# Designing a nanobody against a response regulator receiver domain

The target is a response regulator receiver domain-containing protein from Pseudomonadota. Domains of this family typically accept a phosphoryl group in bacterial two-component signaling.

Target sequence: MIGKMATKKILIVDDNEEVRNLIFLSLNMMSYDLYQAGDSDQATSQFEKQLPDLVVLDIMLPGDKSGLDLCAEFKKNGKHNCKIILLSAMSQPADISKGYDAGADAYITKPFSPMALIREIHKLAR

The binder is a nanobody (VHH), with starting sequence: EVQLVESGGGQVETGGSLRLSCQASGSLSDFYRMAWFRQRPGKEREFVATIIISDGRTTYGSSVKGRFTISRDNAKSTVYLQMNSLKPEDTAVYYCYAKYRFGDSWGQGTQVTVSS

A model of the two together, with the target as the first chain:
Amino acid sequence: MIGKMATKKILIVDDNEEVRNLIFLSLNMMSYDLYQAGDSDQATSQFEKQLPDLVVLDIMLPGDKSGLDLCAEFKKNGKHNCKIILLSAMSQPADISKGYDAGADAYITKPFSPMALIREIHKLAR
Amino acid sequence: EVQLVESGGGQVETGGSLRLSCQASGSLSDFYRMAWFRQRPGKEREFVATIIISDGRTTYGSSVKGRFTISRDNAKSTVYLQMNSLKPEDTAVYYCYAKYRFGDSWGQGTQVTVSS
């Protein structure tokens, strides 16, 4: 039985609705409360409203704030010890280091496997 | 892997114009979105403009809105950035970007230098 008191909240931030929906459907069979955002403003609003335990965050979002900016803001302003997974096509060691310097708990390079992402979500959401 | 090749960069005076092109090795219909990002000296890559391939909707960064226009030519598998009223602050390496279902691709970048 999936316990309601142990239910983790996951926010998925990616501007591609099809990717968000695929990840959502893949996780929906598990005991998570799932939320979505398609841009940085929606991501900030959902973060403040829902207080997610984990955020999957695409770095290259449209708008004036990148996923790196959001990661730093969420870690600075997150009162609930939120975990953050960054998604990025930039795979050089310096790029990955910048992600962790911004506060990321994991960094997944693109192209990514949905299965690998789901495993990382499960690992960090515990 | 999709190849993206930028062209059209160069040096231009303040107030001038340039048109950047980004040609994709495949059909534009393979992408959800194409975009331009730029990296100014000492700064991180920042968003400039994007176009959703399916419907042509565009979004612009606040510092370029009203001066830059993104467009596409599906027959040539090419996306353009028309840059008008250029300022020294627009000096950067401009990167073409394409987003598809589970990944994205970057071009190698083209330098734009705006002199005083």

Both chains are numbered sequentially, with no antibody numbering scheme. The site on the target includes an acidic cluster (Asp14, Asp15 and Asp58) near Lys110, a loop running from Met60 to Asp64, and a nonpolar patch formed by Leu22, Phe112 and Pro114.

Every structure and binding effect described here comes from computation, and none has been measured. Each round makes one or more changes to the best binder so far, called the incumbent, and is judged against it.

## Round 1

Q: What happens when the starting design takes Arg33Tyr in CDR1, together with Phe102Gly, Gly103Asp and Asp104Glu in CDR3?

A: The combination is computed to be unfavorable, and the variant has no reliable binding pose. In the incumbent, Arg33 forms a salt bridge with target Asp15, Phe102 lies against the nonpolar patch, Gly103 grazes target Lys110, and Asp104 pairs with that lysine. Removing both a positive charge and an aromatic ring could be costly, but no single change can be blamed.

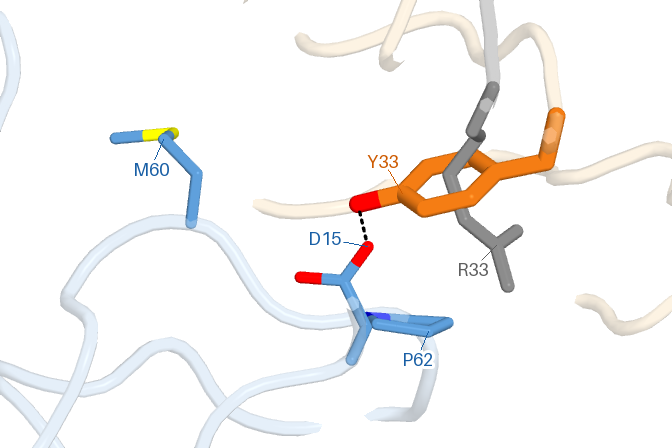
Arg33Tyr near target Asp15, Met60 and Pro62, with the old side chain in gray, the new one in orange and target residues in blue. Dashes in these pictures mark polar contacts in a single prediction; the text follows the consensus of the predictions, so the two can differ.

## Round 2

Q: How does Arg33Tyr fare on its own?

A: It is predicted to diminish binding, again without a dependable pose. Arginine both rests against target Asp15 and complements its charge. Tyrosine offers bulk and a hydroxyl but cannot form a salt bridge, which suggests that the charge matters here.

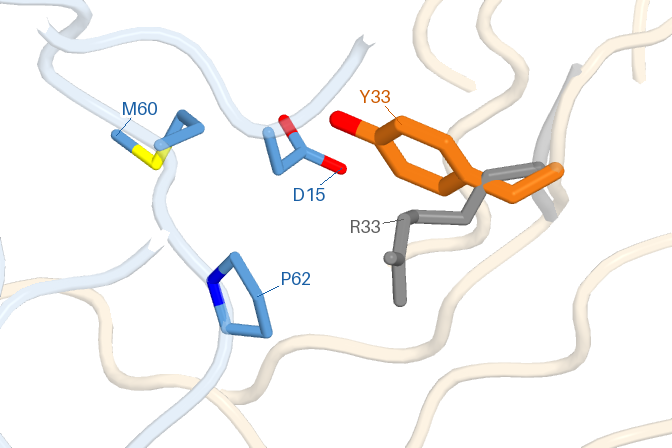
Arg33Tyr overlaid on the earlier design's pose, with target Asp15, Met60 and Pro62.

## Round 3

Q: What is the effect of Tyr97Phe, at the base of CDR3?

A: This change is computed to be unfavorable. Tyr97 sits against target Met60, and the variant cannot be placed with confidence. Phenylalanine keeps the ring and drops only the hydroxyl, so a polar group may be useful here, although the contact with Met60 does not explain why.

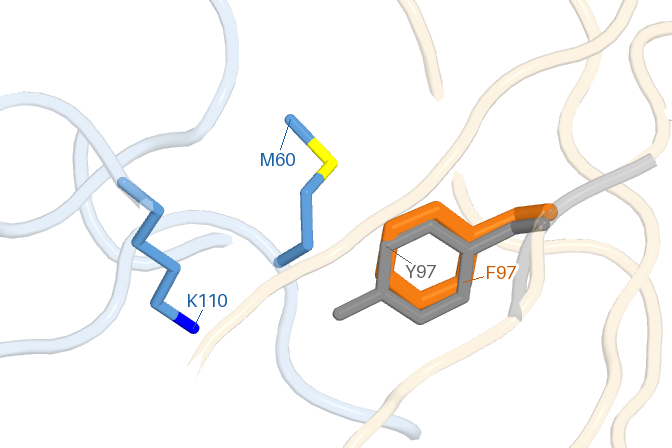
Tyr97Phe with target Met60 and Lys110.

## Round 4

Q: How does the binder respond to Thr50Ile in CDR2?

A: Predicted binding diminishes, and the pose becomes uncertain. Thr50 only brushes target Pro62. A larger nonpolar side chain might seem a natural partner for proline, and so faint an original contact leaves the result unexplained.

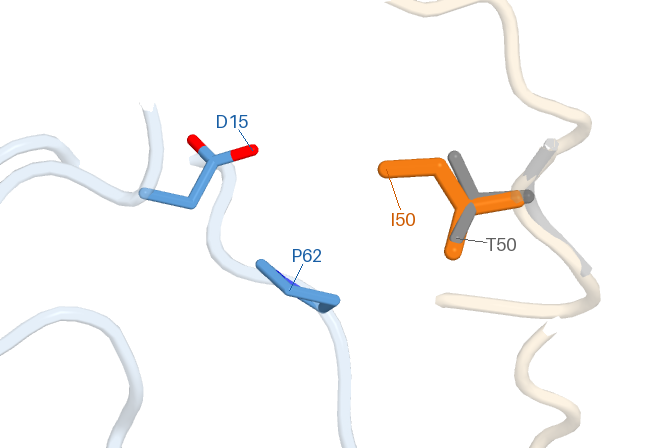
Thr50Ile overlaid on the earlier design's pose, with target Asp15 and Pro62.

## Round 5

Q: What does Gly103Asp do by itself in CDR3?

A: It is predicted to boost binding, and the variant becomes the incumbent. Glycine hardly reaches target Lys110, whereas aspartate settles against target Pro111. The neighboring binder residue, Asp104, also gains contact with target Ala89. Replacing a flexible glycine may steady the loop while adding contact surface.

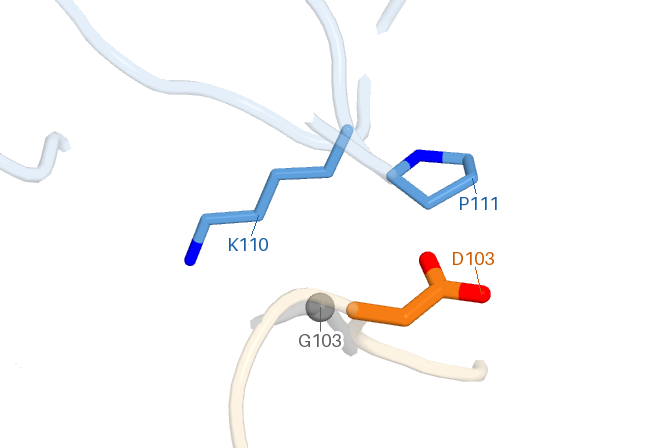
Gly103Asp with target Lys110 and Pro111.

## Round 6

Q: What follows from Asp104Met, one position further along CDR3?

A: The change is computed to be strongly unfavorable, leaving no trustworthy pose. Asp104 touches target Ala89 and Lys110 and forms a salt bridge with the lysine, while lying close to the like charge of target Asp58. Methionine would remove that repulsion, but the salt bridge it gives up appears to be worth much more.

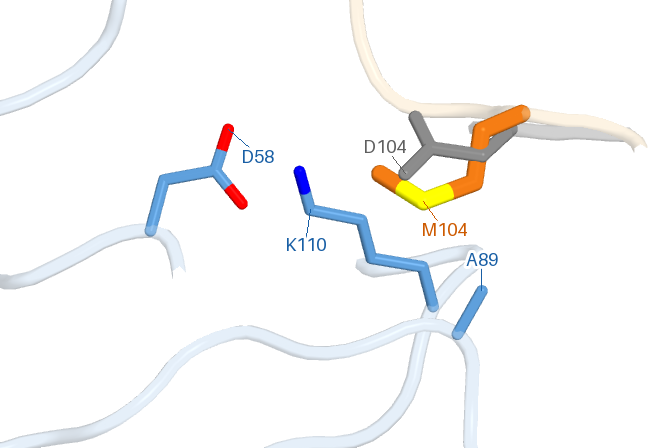
Asp104Met with target Asp58, Ala89 and Lys110.

## Round 7

Q: How does Lys99Phe in CDR3 compare with the incumbent?

A: It is predicted to diminish binding sharply, and no convincing pose emerges. Lys99 forms salt bridges with target Asp14, Asp15 and Asp58, despite the nearby positive charge of target Lys110. An uncharged ring would leave those carboxylates without their shared partner, a likely reason for the loss.

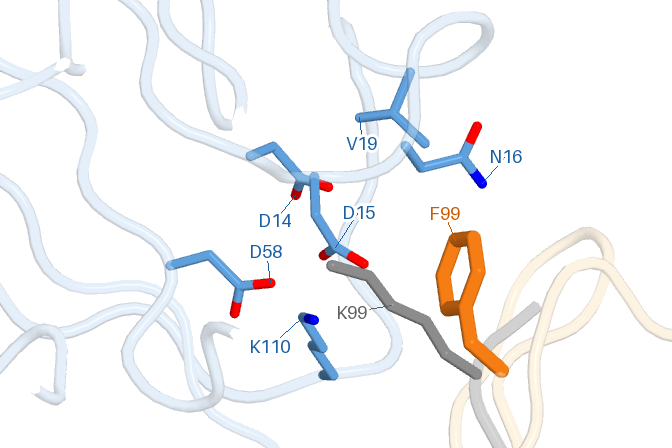
Lys99Phe overlaid on the earlier design's pose, with target Asp14, Asp15, Asn16, Val19, Asp58 and Lys110.

## Round 8

Q: What happens when Asp104Lys reverses a charge in CDR3?

A: The reversal is computed to be highly unfavorable, with no reliable pose. Lysine could in principle attract target Asp58, but it would face target Lys110 with a like charge where aspartate makes a salt bridge. Together with round 6, this points to Lys110 as the partner that matters more.

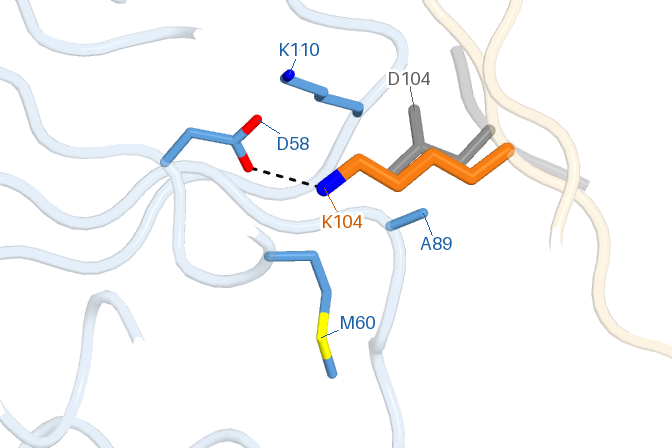
Asp104Lys with target Asp58, Met60, Ala89 and Lys110.

## Round 9

Q: What comes of combining Asp30Ser and Tyr32Phe in CDR1, Ile52Thr in CDR2 and Asp103Gly in CDR3?

A: The set is predicted to diminish binding. Positions 30 and 52 make no lasting contact with the target before or after. Phe32 still lies against target Asp15 and Asn16 but lacks tyrosine's hydrogen bond to the Asp15 backbone. Gly103 gives up target Pro111, and binder Asp104 stops packing against target Ala89 and Lys110. Undoing round 5 plausibly contributes, though the lost hydrogen bond may too.

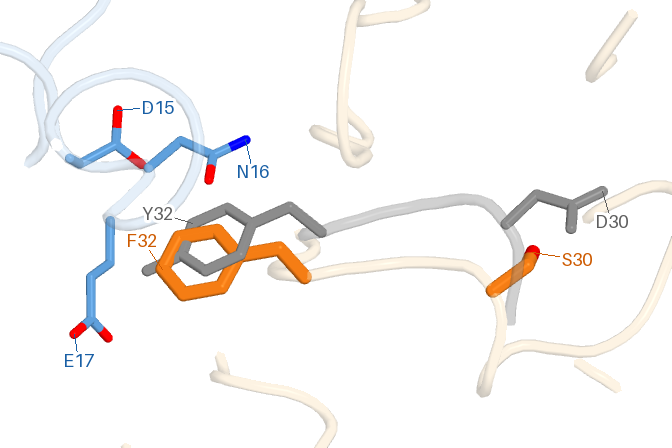
Tyr32Phe and Asp30Ser with target Asp15, Asn16 and Glu17.

## Round 10

Q: What is the result of Arg101Ile in CDR3?

A: Computed to be favorable, this change is carried forward. Arginine only skims target Asn16 and Val19, while isoleucine rests against the helix residue Glu18. Binder Lys99 no longer packs against target Asp15 but keeps its salt bridges. A compact, branched side chain may fit this surface better than a long, flexible one, since even glutamate offers nonpolar carbons to lean on.

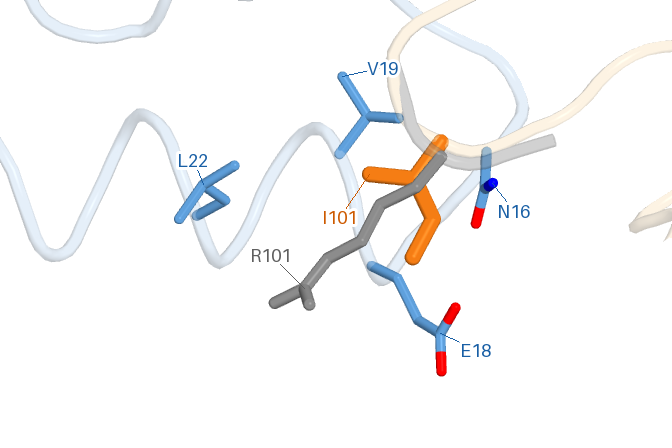
Arg101Ile with target Asn16, Glu18, Val19 and Leu22.

## Round 11

Q: How does Thr50Tyr in CDR2 fare alongside Lys99Asn, Ile101Val and Asp104Tyr in CDR3?

A: Together they are predicted to diminish binding greatly, and the pose is unresolved. The changes add bulk near target Pro62, shorten the side chain touching target Glu18, and remove the charges that pair with the acidic cluster and Lys110. Earlier rounds make the lost charges the leading suspects, but their effect is not isolated here.

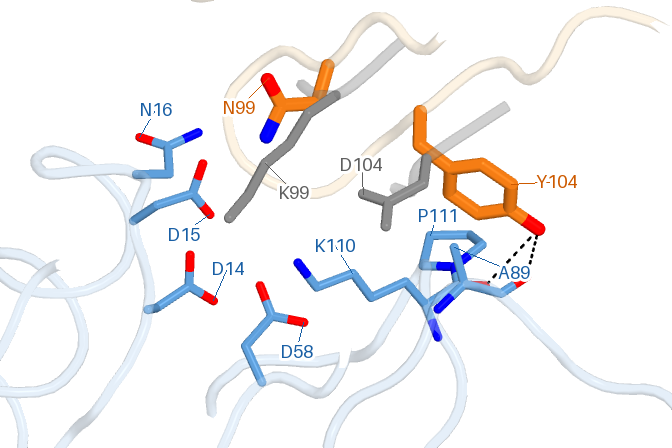
Asp104Tyr and Lys99Asn with target Asp14, Asp15, Asn16, Asp58, Ala89, Lys110 and Pro111.

## Round 12

Q: What does lengthening the side chain with Asp104Glu do?

A: It is computed to be unfavorable, so the incumbent keeps aspartate. Glutamate preserves the salt bridge to target Lys110 and the packing against Ala89 and Lys110, remains near target Asp58, and adds a hydrogen bond to the Ala89 backbone. These contacts do not account for the decline. Still, the predicted cost is smaller than with methionine or lysine, consistent with a need for negative charge.

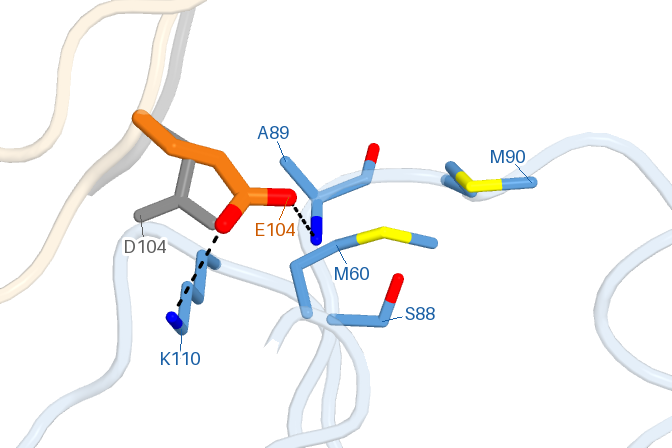
Asp104Glu with target Met60, Ser88, Ala89, Met90 and Lys110.

## Round 13

Q: What happens with Tyr32Asn and Arg33Tyr in CDR1, plus Lys99Leu and Phe102Tyr in CDR3?

A: Predicted binding diminishes steeply, and the variant cannot be positioned reliably. In the incumbent, Tyr32, Arg33 and Lys99 all engage target Asp15, and Arg33 also hydrogen-bonds to the target Met60 backbone. Phe102 covers the nonpolar patch and shares a backbone hydrogen bond with target Phe112. Losing both positive charges probably hurts, while the effects at positions 32 and 102 cannot be separated out.

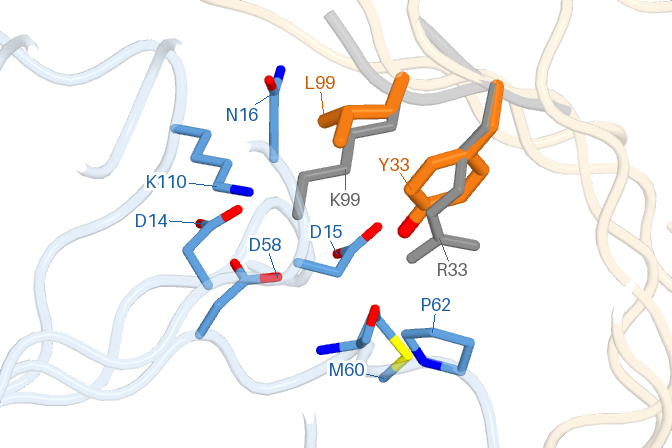
Lys99Leu and Arg33Tyr overlaid on the earlier design's pose, with target Asp14, Asp15, Asn16, Asp58, Met60, Pro62 and Lys110.

## Round 14

Q: How does the incumbent respond to Tyr97Asn?

A: The change is computed to be very unfavorable, with no dependable pose. Asparagine is polar but much shorter than tyrosine and may fall short of target Met60. Taken with round 3, this suggests that neither a ring alone nor a short polar group replaces tyrosine.

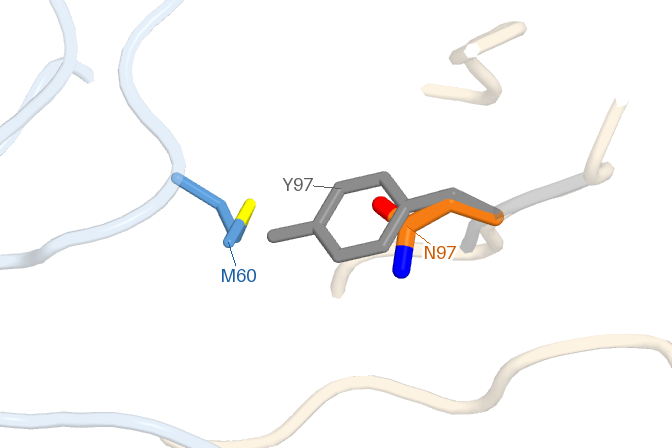
Tyr97Asn overlaid on the earlier design's pose, with target Met60.

## Round 15

Q: What is the outcome of Asp30Ser in CDR1, Ile52Val in CDR2, and Asp103Ser and Asp104Glu in CDR3?

A: This group is predicted to diminish binding substantially. Positions 30 and 52 still have no steady hold on the target, and Ser103 keeps the contact with target Pro111. Glu104 retains its salt bridge and hydrogen-bonds to the target Ala89 backbone, but no longer packs against target Lys110. Binder Phe102 loses its backbone hydrogen bond to target Phe112. CDR3 may have shifted, though these modest differences hardly explain so large a drop.

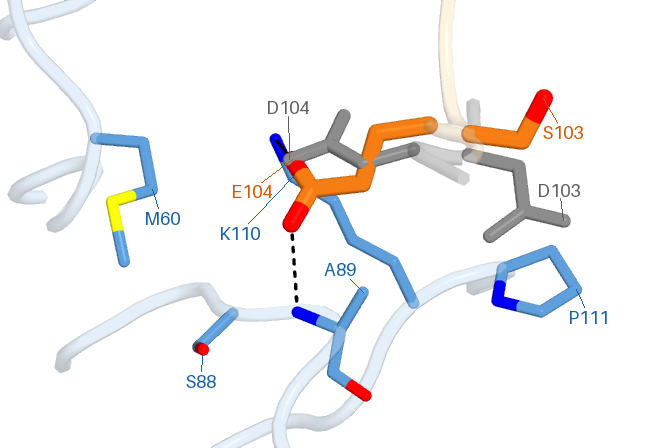
Asp104Glu and Asp103Ser with target Met60, Ser88, Ala89, Lys110 and Pro111.

## Round 16

Q: What results from Asp30Ser in CDR1 with Tyr97Gln, Tyr100Leu and Asp104Glu in CDR3?

A: The combination is predicted to boost binding, and all of it passes into the new incumbent. Ser30 makes no steady contact, and Leu100 only grazes target Asn16, as tyrosine did. Glu104 keeps aspartate's contacts, including the salt bridge to target Lys110. Gln97 touches target Met60 more lightly than tyrosine, while binder framework residue Arg45 now packs against it. Repacking around Met60 may help, but no single change can take the credit. Asp104Glu alone was computed to be unfavorable, so its effect may depend on its neighbors, or the other changes may outweigh it.

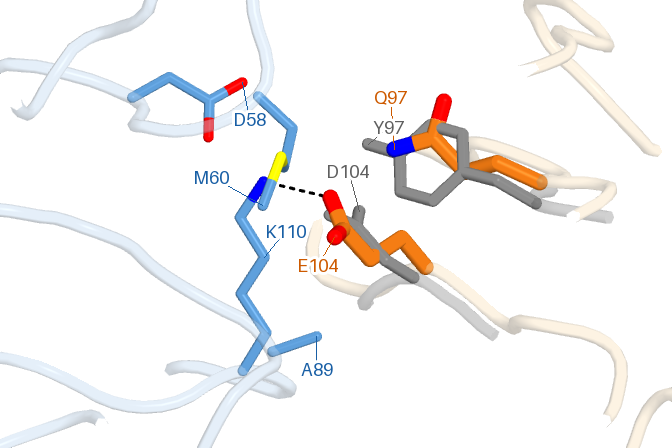
Asp104Glu and Tyr97Gln with target Asp58, Met60, Ala89 and Lys110.

## The final design

The round 16 variant is the best overall, with a confidently modelled interface and far better predicted binding than the start. It carries Gly103Asp from round 5, Arg101Ile from round 10, and Asp30Ser, Tyr97Gln, Tyr100Leu and Asp104Glu from round 16.

Final sequence: EVQLVESGGGQVETGGSLRLSCQASGSLSSFYRMAWFRQRPGKEREFVATIIISDGRTTYGSSVKGRFTISRDNAKSTVYLQMNSLKPEDTAVYYCQAKLIFDESWGQGTQVTVSS

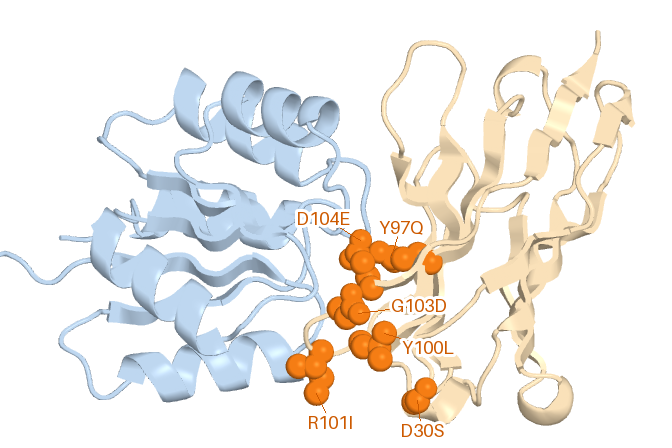
The whole final complex, with the target in pale blue, the binder in pale orange and side chains that differ from the start as orange spheres.

## What this target wants from a binder

Above all, the predictions favor matched charges: binder Lys99 at the acidic cluster, Arg33 beside target Asp15, and an acidic residue at position 104 facing target Lys110. Aspartate does better there in a direct comparison, although the best design has glutamate.

They also favor isoleucine over arginine at binder position 101, against target Glu18, and aspartate over glycine at 103, against target Pro111. Binder Tyr32 contacts target Asp15 and Asn16, and Phe102 covers the nonpolar patch, but neither is tested alone.

The framework completes the modelled interface, with Phe37, Arg45 and Trp106 around target Met60, Phe47 on target Pro62 and Gly63, Glu44 paired with target Lys98, and Ser62 hydrogen-bonded to target Asp64. Binder position 97 may need both length and polarity, as tyrosine and glutamine provide, though glutamine is seen only in combination.

The predictions argue against removing the charge at binder positions 33, 99 or 104, reversing it at 104, and placing phenylalanine or asparagine at 97 or isoleucine at 50.